# Nanobody designs against FliS

The target was the bacterial flagellar export chaperone FliS.

Target sequence: MKVAPNFSTYRVMDAACSTPQLVLMLCDGAIRYTREAADHMHHNRWTEKGQAIESAIECIGELRKTLNLSESSEIVRQLDNTYSFLSTKLTIGNAKRDISQLHQVADALAQIRTGWAELFERLKAQGALPTAEFAALAR

Starting nanobody, numbered sequentially along the chain: EVQLVESGGGLVQAGGSLGLSCSASGLTFSYNFVGWYRQAPGKQREFVARINSPGNTKYADTVKGRFTISRDNAKNTVYLQMNSLKPEDTAVYYCSSQGFFRPPYWGQGTLVTVSS

Modelled complex:
Amino acid sequence: MKVAPNFSTYRVMDAACSTPQLVLMLCDGAIRYTREAADHMHHNRWTEKGQAIESAIECIGELRKTLNLSESSEIVRQLDNTYSFLSTKLTIGNAKRDISQLHQVADALAQIRTGWAELFERLKAQGALPTAEFAALAR
Amino acid sequence: EVQLVESGGGLVQAGGSLGLSCSASGLTFSYNFVGWYRQAPGKQREFVARINSPGNTKYADTVKGRFTISRDNAKNTVYLQMNSLKPEDTAVYYCSSQGFFRPPYWGQGTLVTVSS
């Protein structure tokens, strides 16, 4: 997958590291690819734009897979709905060549990344940092 | 830097209608949980209505069917249309915006008084 070069490195380290690093790296990838797509769109590089959009959507798809949806947690369901909505906005923004909509998606992902980062710092301070805690902290 | 400003409060007779608005600076409503809460004198703040990023809405049972929350992303503004007002709807109404895993931001509130 086009996202895999960065995530291949993380996958090796994830065998020795926590899930929080993967979540933040996926957010960073989605943000970067979305902003790259906006830049390609601005410079009429349509093939590169499409590839960047596909990579951004793949990162968002991987972010959705990090969520524990077997719980009835409202915040986890709302976050999954938001990820799905952002993927839809990327598809629409790409088709309409709407640079402003791409930037809005990137900004939303950046705000979500900040939320994840702050959550992980609180968990680290409490001494509790594995994947299972996503479900426990959805509230 | 983040500021939420409510407006539209006032005095209205029971059975009447009133529209509230909340404008934001320093954040964008379209990708946050945005909602309305109210606090009557001597009571705890209570949930009224919420709209999420995709546009899904949720209402307190006490206002369902009478109140409608909506959002105008171009104006970065959220609205609360209040119909069939009752004296028990008298409260200070607060706008709220909350990102995932973060504490909410609050406006200063706007007073709604419903006379019988």

All structures and binding outcomes here were predicted by computer, and none was measured.

## Contacts across the binding loops

After Y31→D/N32→Y/P103→E, the binder was predicted to bind far more loosely than the starting design. In CDR1, Y31 had rested against target L86, Q104 and A108, while N32 and the CDR3 residue P103 had no steady contacts. Placing aspartate beside a partly nonpolar surface may have been costly, but the variant could not be reliably positioned, and no single change could be blamed.

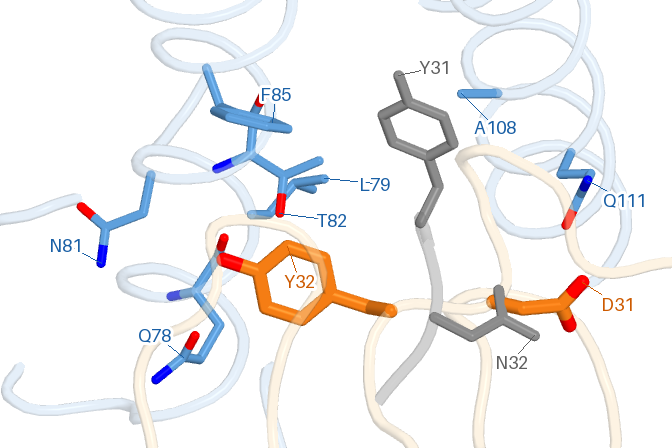
Y31→D/N32→Y is overlaid on the earlier pose near target F85, A108 and Q111, with old side chains gray, new ones orange and target residues blue. Dashes in these pictures mark polar contacts in a single prediction; a bond that most other predictions lack is treated as absent in the text.

The predicted effect of N32→S/P54→L/R102→E was strongly unfavorable, and no dependable binding arrangement emerged. P54 in CDR2 had touched target F85, and R102 in CDR3 had lain against target G115 and formed a salt bridge with E118. Reversing that charge plausibly turned attraction into repulsion.

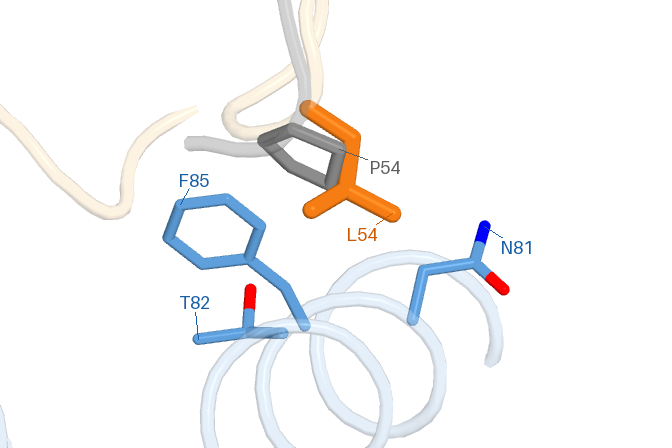
P54→L is shown with target N81, T82 and F85.

For Y31→N/R102→S, modelled binding worsened sharply, and the binder's placement was uncertain. Both side chains became smaller, removing the ring beside target L86 and A108 and the positive charge paired with target E118. The loss of that pairing, shared with the previous design, was a possible cause.

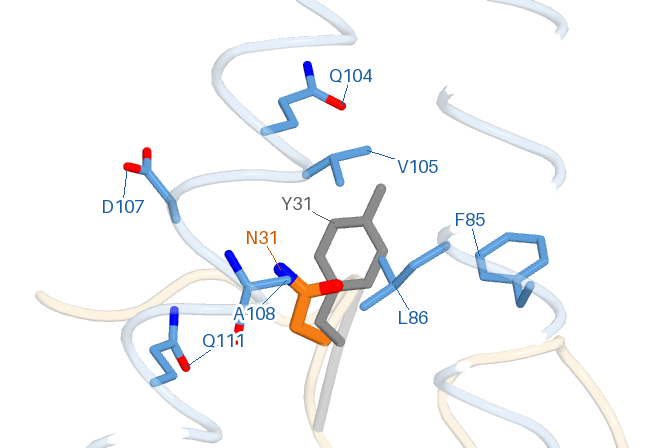
Y31→N is overlaid on the earlier pose beside target L86, Q104 and A108.

With R50→L/S53→R introduced in CDR2, computed affinity fell steeply. R50 had formed a salt bridge with target E74, which leucine cannot do, and S53 had only grazed target T82 and F85, where a long, charged arginine might fit poorly. Without a reliable model of the complex, both explanations remained tentative.

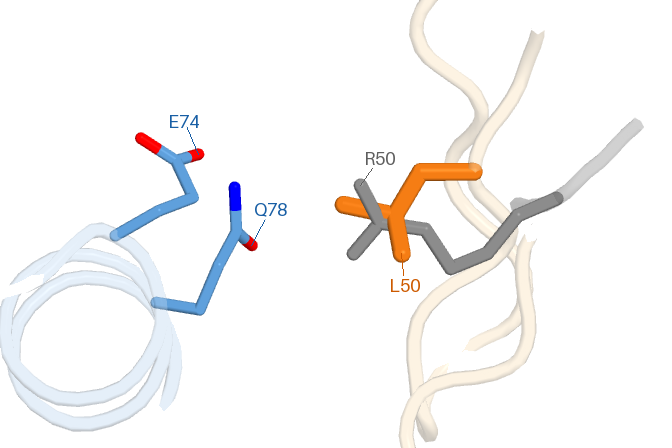
R50→L is shown with target E74 and Q78.

The Y31→S/F101→I variant was predicted to be a severely impaired binder and found no convincing position on the target. F101 in CDR3 had nestled among target I75, L79, G115, W116 and L119, with its backbone hydrogen-bonded to R122. A shorter, branched isoleucine probably could not fill this hydrophobic site, although the ring at binder position 31 was lost too.

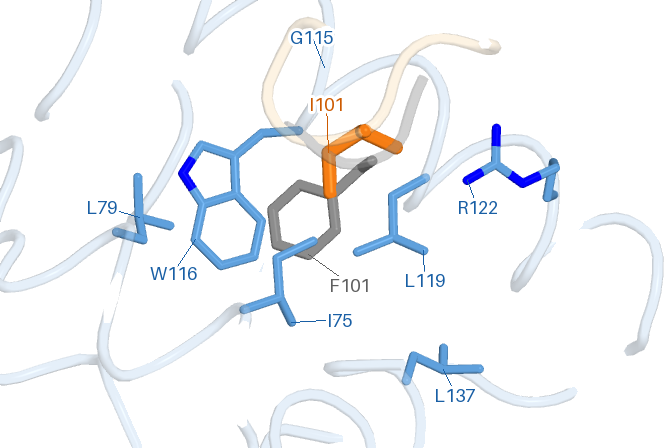
F101→I is overlaid on the earlier pose among target I75, L79, W116 and L119.

## CDR2 and the surface around target Q78 and F85

N52→Q/S53→V left the nanobody a stronger predicted binder. Q52 kept the hydrogen bond to target Q78 and also lay against that residue. Where S53 had made only glancing contact, V53 sat against target F85, suggesting that a nonpolar side chain suited this aromatic surface. Binder F33 gained contact with target I75 and binder R102 with target T114, while Y31 lost target Q104. Both changes were carried forward as the best design so far.

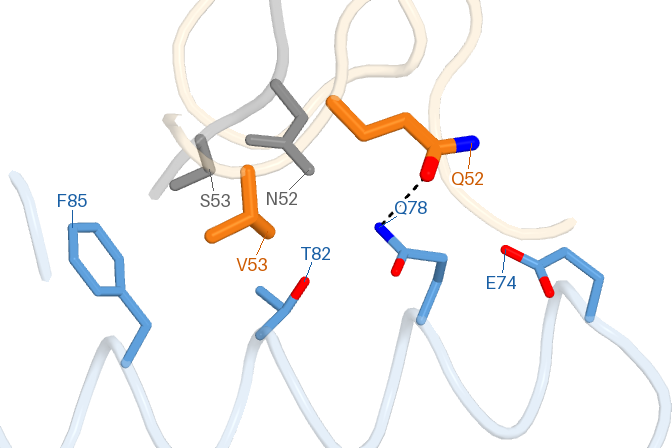
N52→Q/S53→V is shown with target E74, Q78, T82 and F85.

After Q52→N/P103→E, the binder was expected to bind far more tightly than the best design so far. The restored N52 still hydrogen-bonded to target Q78. P103 had only brushed target E118, whereas E103 formed a hydrogen bond with target S8. Binder Y31 traded target F85 and L86 for D107 and Q111, framework residue F47 reached target M1, and F33 lost target I75.

This became the best design so far. It differed from the start only by V53 and E103, so the longer glutamine at position 52 was evidently unnecessary, and P103→E alone was unlikely to explain the first design's decline.

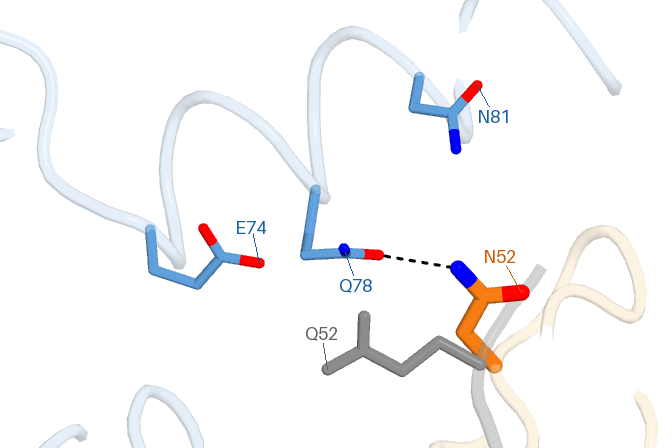
Q52→N is shown with target E74, Q78 and N81.

The computed effect of G35→L/P54→I was strongly unfavorable. I54 kept proline's contact with target F85 and added N81, while position 35 in CDR1 had no steady contact before or after. Binder Y31 left target D107 and Q111 for Q104 and a hydrogen bond to K89, and F47 lost target M1. The contacts did not clearly explain so large a drop. Leucine may have crowded the nanobody's own structure, or CDR2 may have needed proline's rigidity.

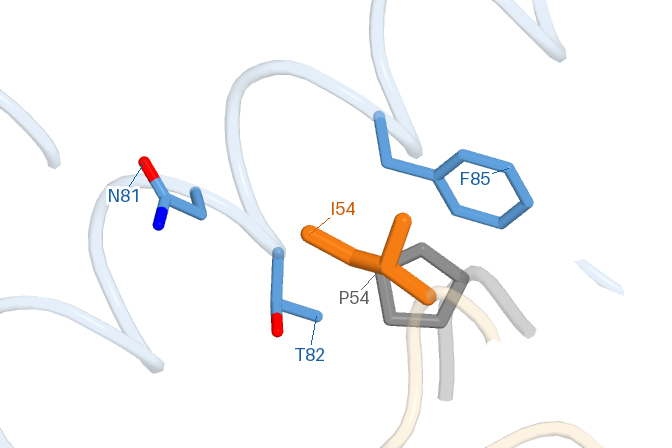
P54→I is shown with target N81, T82 and F85.

For N52→D/P54→F, predicted binding worsened greatly, and the binder shifted on the target. D52 still hydrogen-bonded to target Q78 but brought a negative charge close to target E74. F54 lay against target Q78, N81 and T82 instead of F85. Binder Y31 moved from target D107 and Q111 to T82, F85 and L86, and F47 lost target M1. Charge repulsion and the bulky ring could each have displaced the loop.

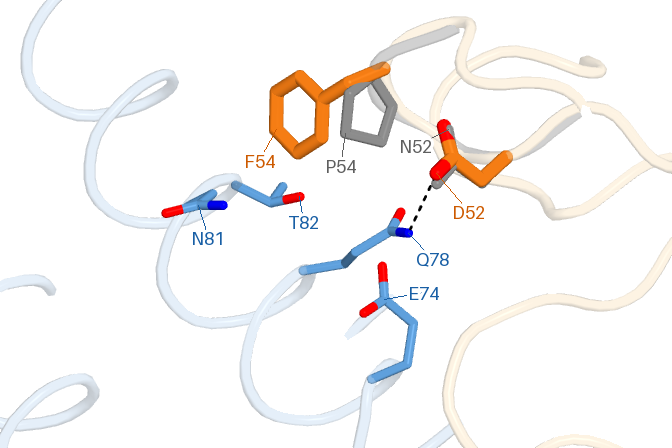
N52→D/P54→F is shown with target E74, Q78, N81 and T82, with the old binder overlaid on the new pose.

## CDR3 and its flanking loops

With K58→P/F100→L introduced, modelled affinity fell sharply, and no trustworthy complex was obtained. K58 in CDR2 had hardly touched target K2, but F100 in CDR3 had lain against target I75, Q78, L79 and T82. Leucine kept the hydrophobic character without the broad, flat ring that this surface may require. Proline could also have strained the binder's backbone.

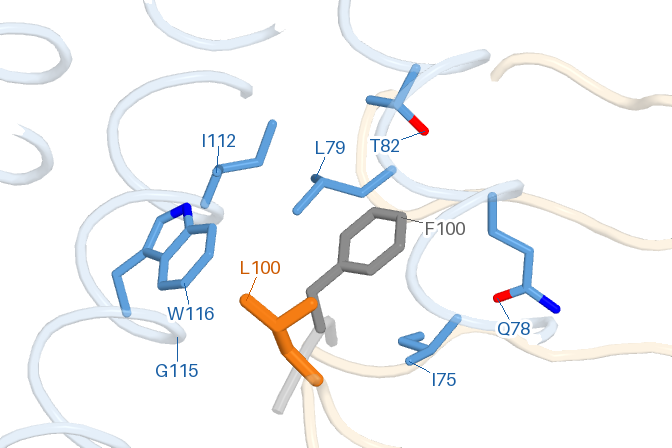
F100→L is shown with target I75, Q78, L79 and T82.

The G99→R/F100→Y/F101→I variant was a much poorer binder by prediction, with no well-defined placement. G99 had only skimmed target F7. The changes added bulk and charge there, put a hydroxyl on the ring beside target I75 and L79, and removed the ring that had reached target A15, W116 and L119. Any of these could have disrupted the fit of CDR3.

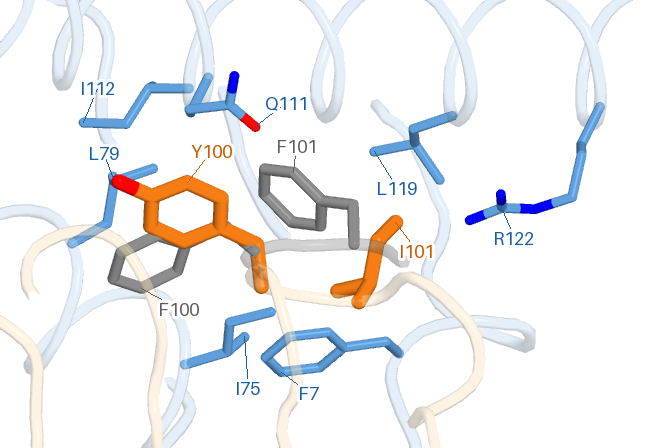
F100→Y/F101→I is overlaid on the earlier pose near target I75, L79, I112 and L119.

F29→L/Y31→N/V53→I made the nanobody a stronger predicted binder than the best design so far. Position 29 in CDR1 had no steady target contact with either side chain. N31 kept tyrosine's contacts with target A108 and Q111 but not D107, and I53 covered target T82 and F85 as valine had, perhaps more fully. Binder R102 gained a hydrogen bond to target Q111, while F47 lost target M1.

All three changes were carried forward, and none could be credited alone. Position 31 evidently did not need a ring, which pointed to R102→S as the likelier liability in the earlier Y31→N/R102→S design.

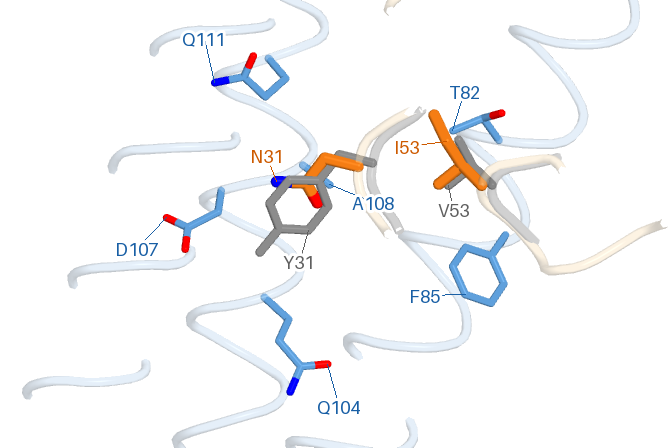
Y31→N/V53→I is shown with target T82, F85, D107, A108 and Q111.

## Binder positions 33, 100 and 101

After F33→Y/F101→V, predicted binding was far looser than for the best design so far, and the binder could not be reliably placed. F33 in CDR1 had rested on target Q78, and F101 had occupied the site lined by target Y10, I75, L79, G115, W116 and L119. Valine probably left much of that site empty, although the added hydroxyl at position 33 may have contributed.

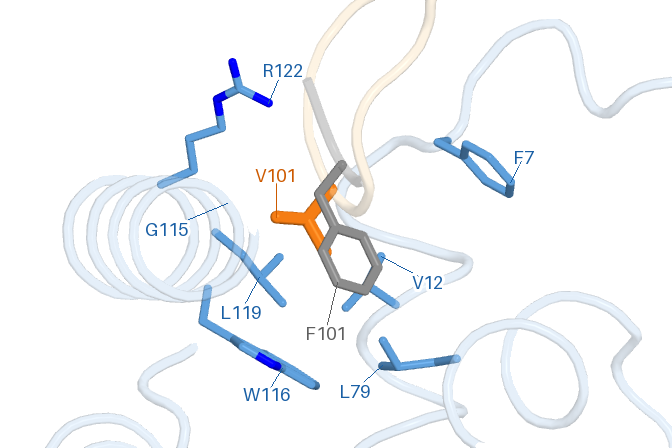
F101→V is shown with target L79, G115, W116 and L119.

The modelled effect of F100→S/F101→I was strongly unfavorable, and the binding arrangement was unresolved. Both CDR3 rings were removed from the patch around target I75 and L79. A small polar serine and a shorter isoleucine would be expected to bury much less hydrophobic surface.

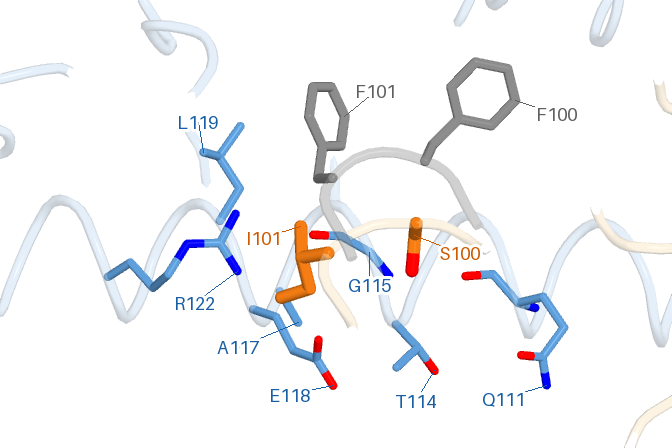
F100→S/F101→I is overlaid on the earlier pose near target Q111, G115, E118 and L119.

For F100→R/F101→P, computed binding again worsened greatly, with no credible docking position. Arginine brought a charge to the position that had faced target I75 and L79. Proline lacked phenylalanine's reach and may have distorted the backbone that had hydrogen-bonded to target R122.

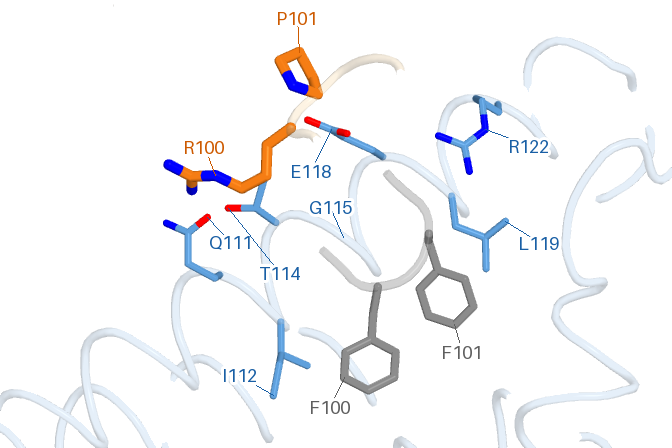
F100→R/F101→P is overlaid on the earlier pose near target I112, G115, L119 and R122.

With F33→L/N56→D/F100→R introduced, predicted affinity fell steeply, and the binder's position was uncertain. The rings at 33 and 100 had both touched target Q78, and N56 in CDR2 had hydrogen-bonded to target N81, an interaction that aspartate might alter. Keeping F101 was not enough to offset these changes.

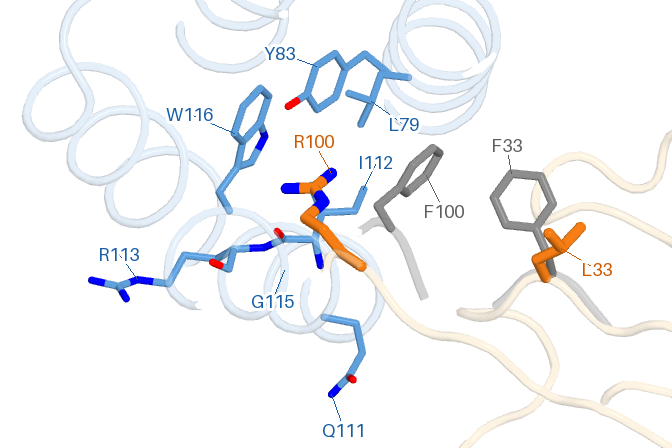
F33→L/F100→R is overlaid on the earlier pose near target L79, Y83, I112 and W116.

The F33→I/F100→L variant was also predicted to be a greatly impaired binder. I33 lost the contact with target Q78. L100 kept target L79 and reached I112 but gave up I75, Q78 and T82. Hydrophobicity alone therefore seemed insufficient to replace this pair of rings.

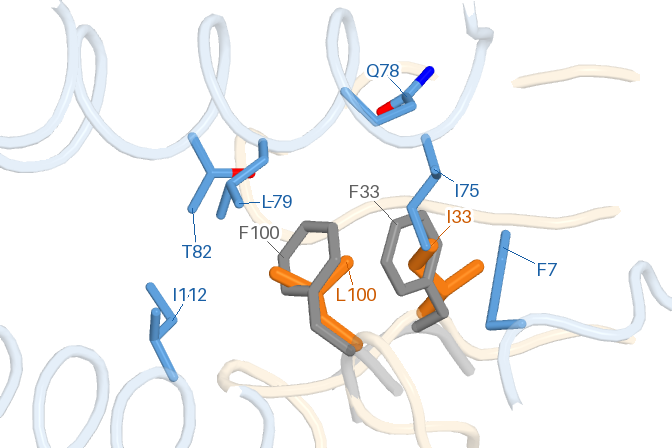
F33→I/F100→L is shown with target I75, Q78, L79, T82 and I112.

## The interface as a whole

The best design overall came from F29→L/Y31→N/V53→I and differed from the start by F29→L/Y31→N/S53→I/P103→E. It was predicted to bind far better than the starting nanobody, and its interface was modelled with confidence.

Final sequence: EVQLVESGGGLVQAGGSLGLSCSASGLTLSNNFVGWYRQAPGKQREFVARINIPGNTKYADTVKGRFTISRDNAKNTVYLQMNSLKPEDTAVYYCSSQGFFREPYWGQGTLVTVSS

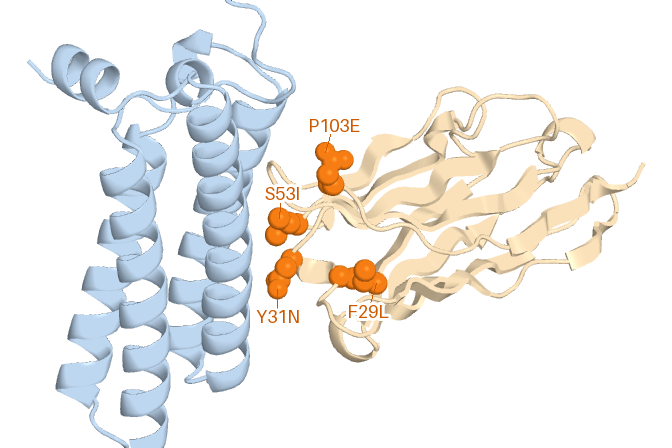
The final complex is shown with the target pale blue, the binder pale orange and the side chains that differ from the start as orange spheres.

The predictions favored a CDR3 with phenylalanine at both 100 and 101, covering target I75 and L79 and reaching W116 and L119, followed by R102 to pair with target E118 and hydrogen-bond to Q111. In CDR2, they favored a neutral amide at 52 for target Q78, a branched hydrophobic residue at 53 for T82 and F85, proline at 54, and asparagine at 56 for target N81. In CDR1, F33 supported the contact with target Q78, while a small asparagine sufficed at 31 beside target A108 and Q111. E103 accompanied the largest predicted gain, although its hydrogen bond was not among the final design's steady contacts.

The predictions argued against replacing F33, F100 or F101, removing the arginine at 50 or 102, placing a negative charge near target E74 or E118, and adding bulk at binder position 35 or 54. Because every design combined changes, these preferences are inferences rather than isolated effects.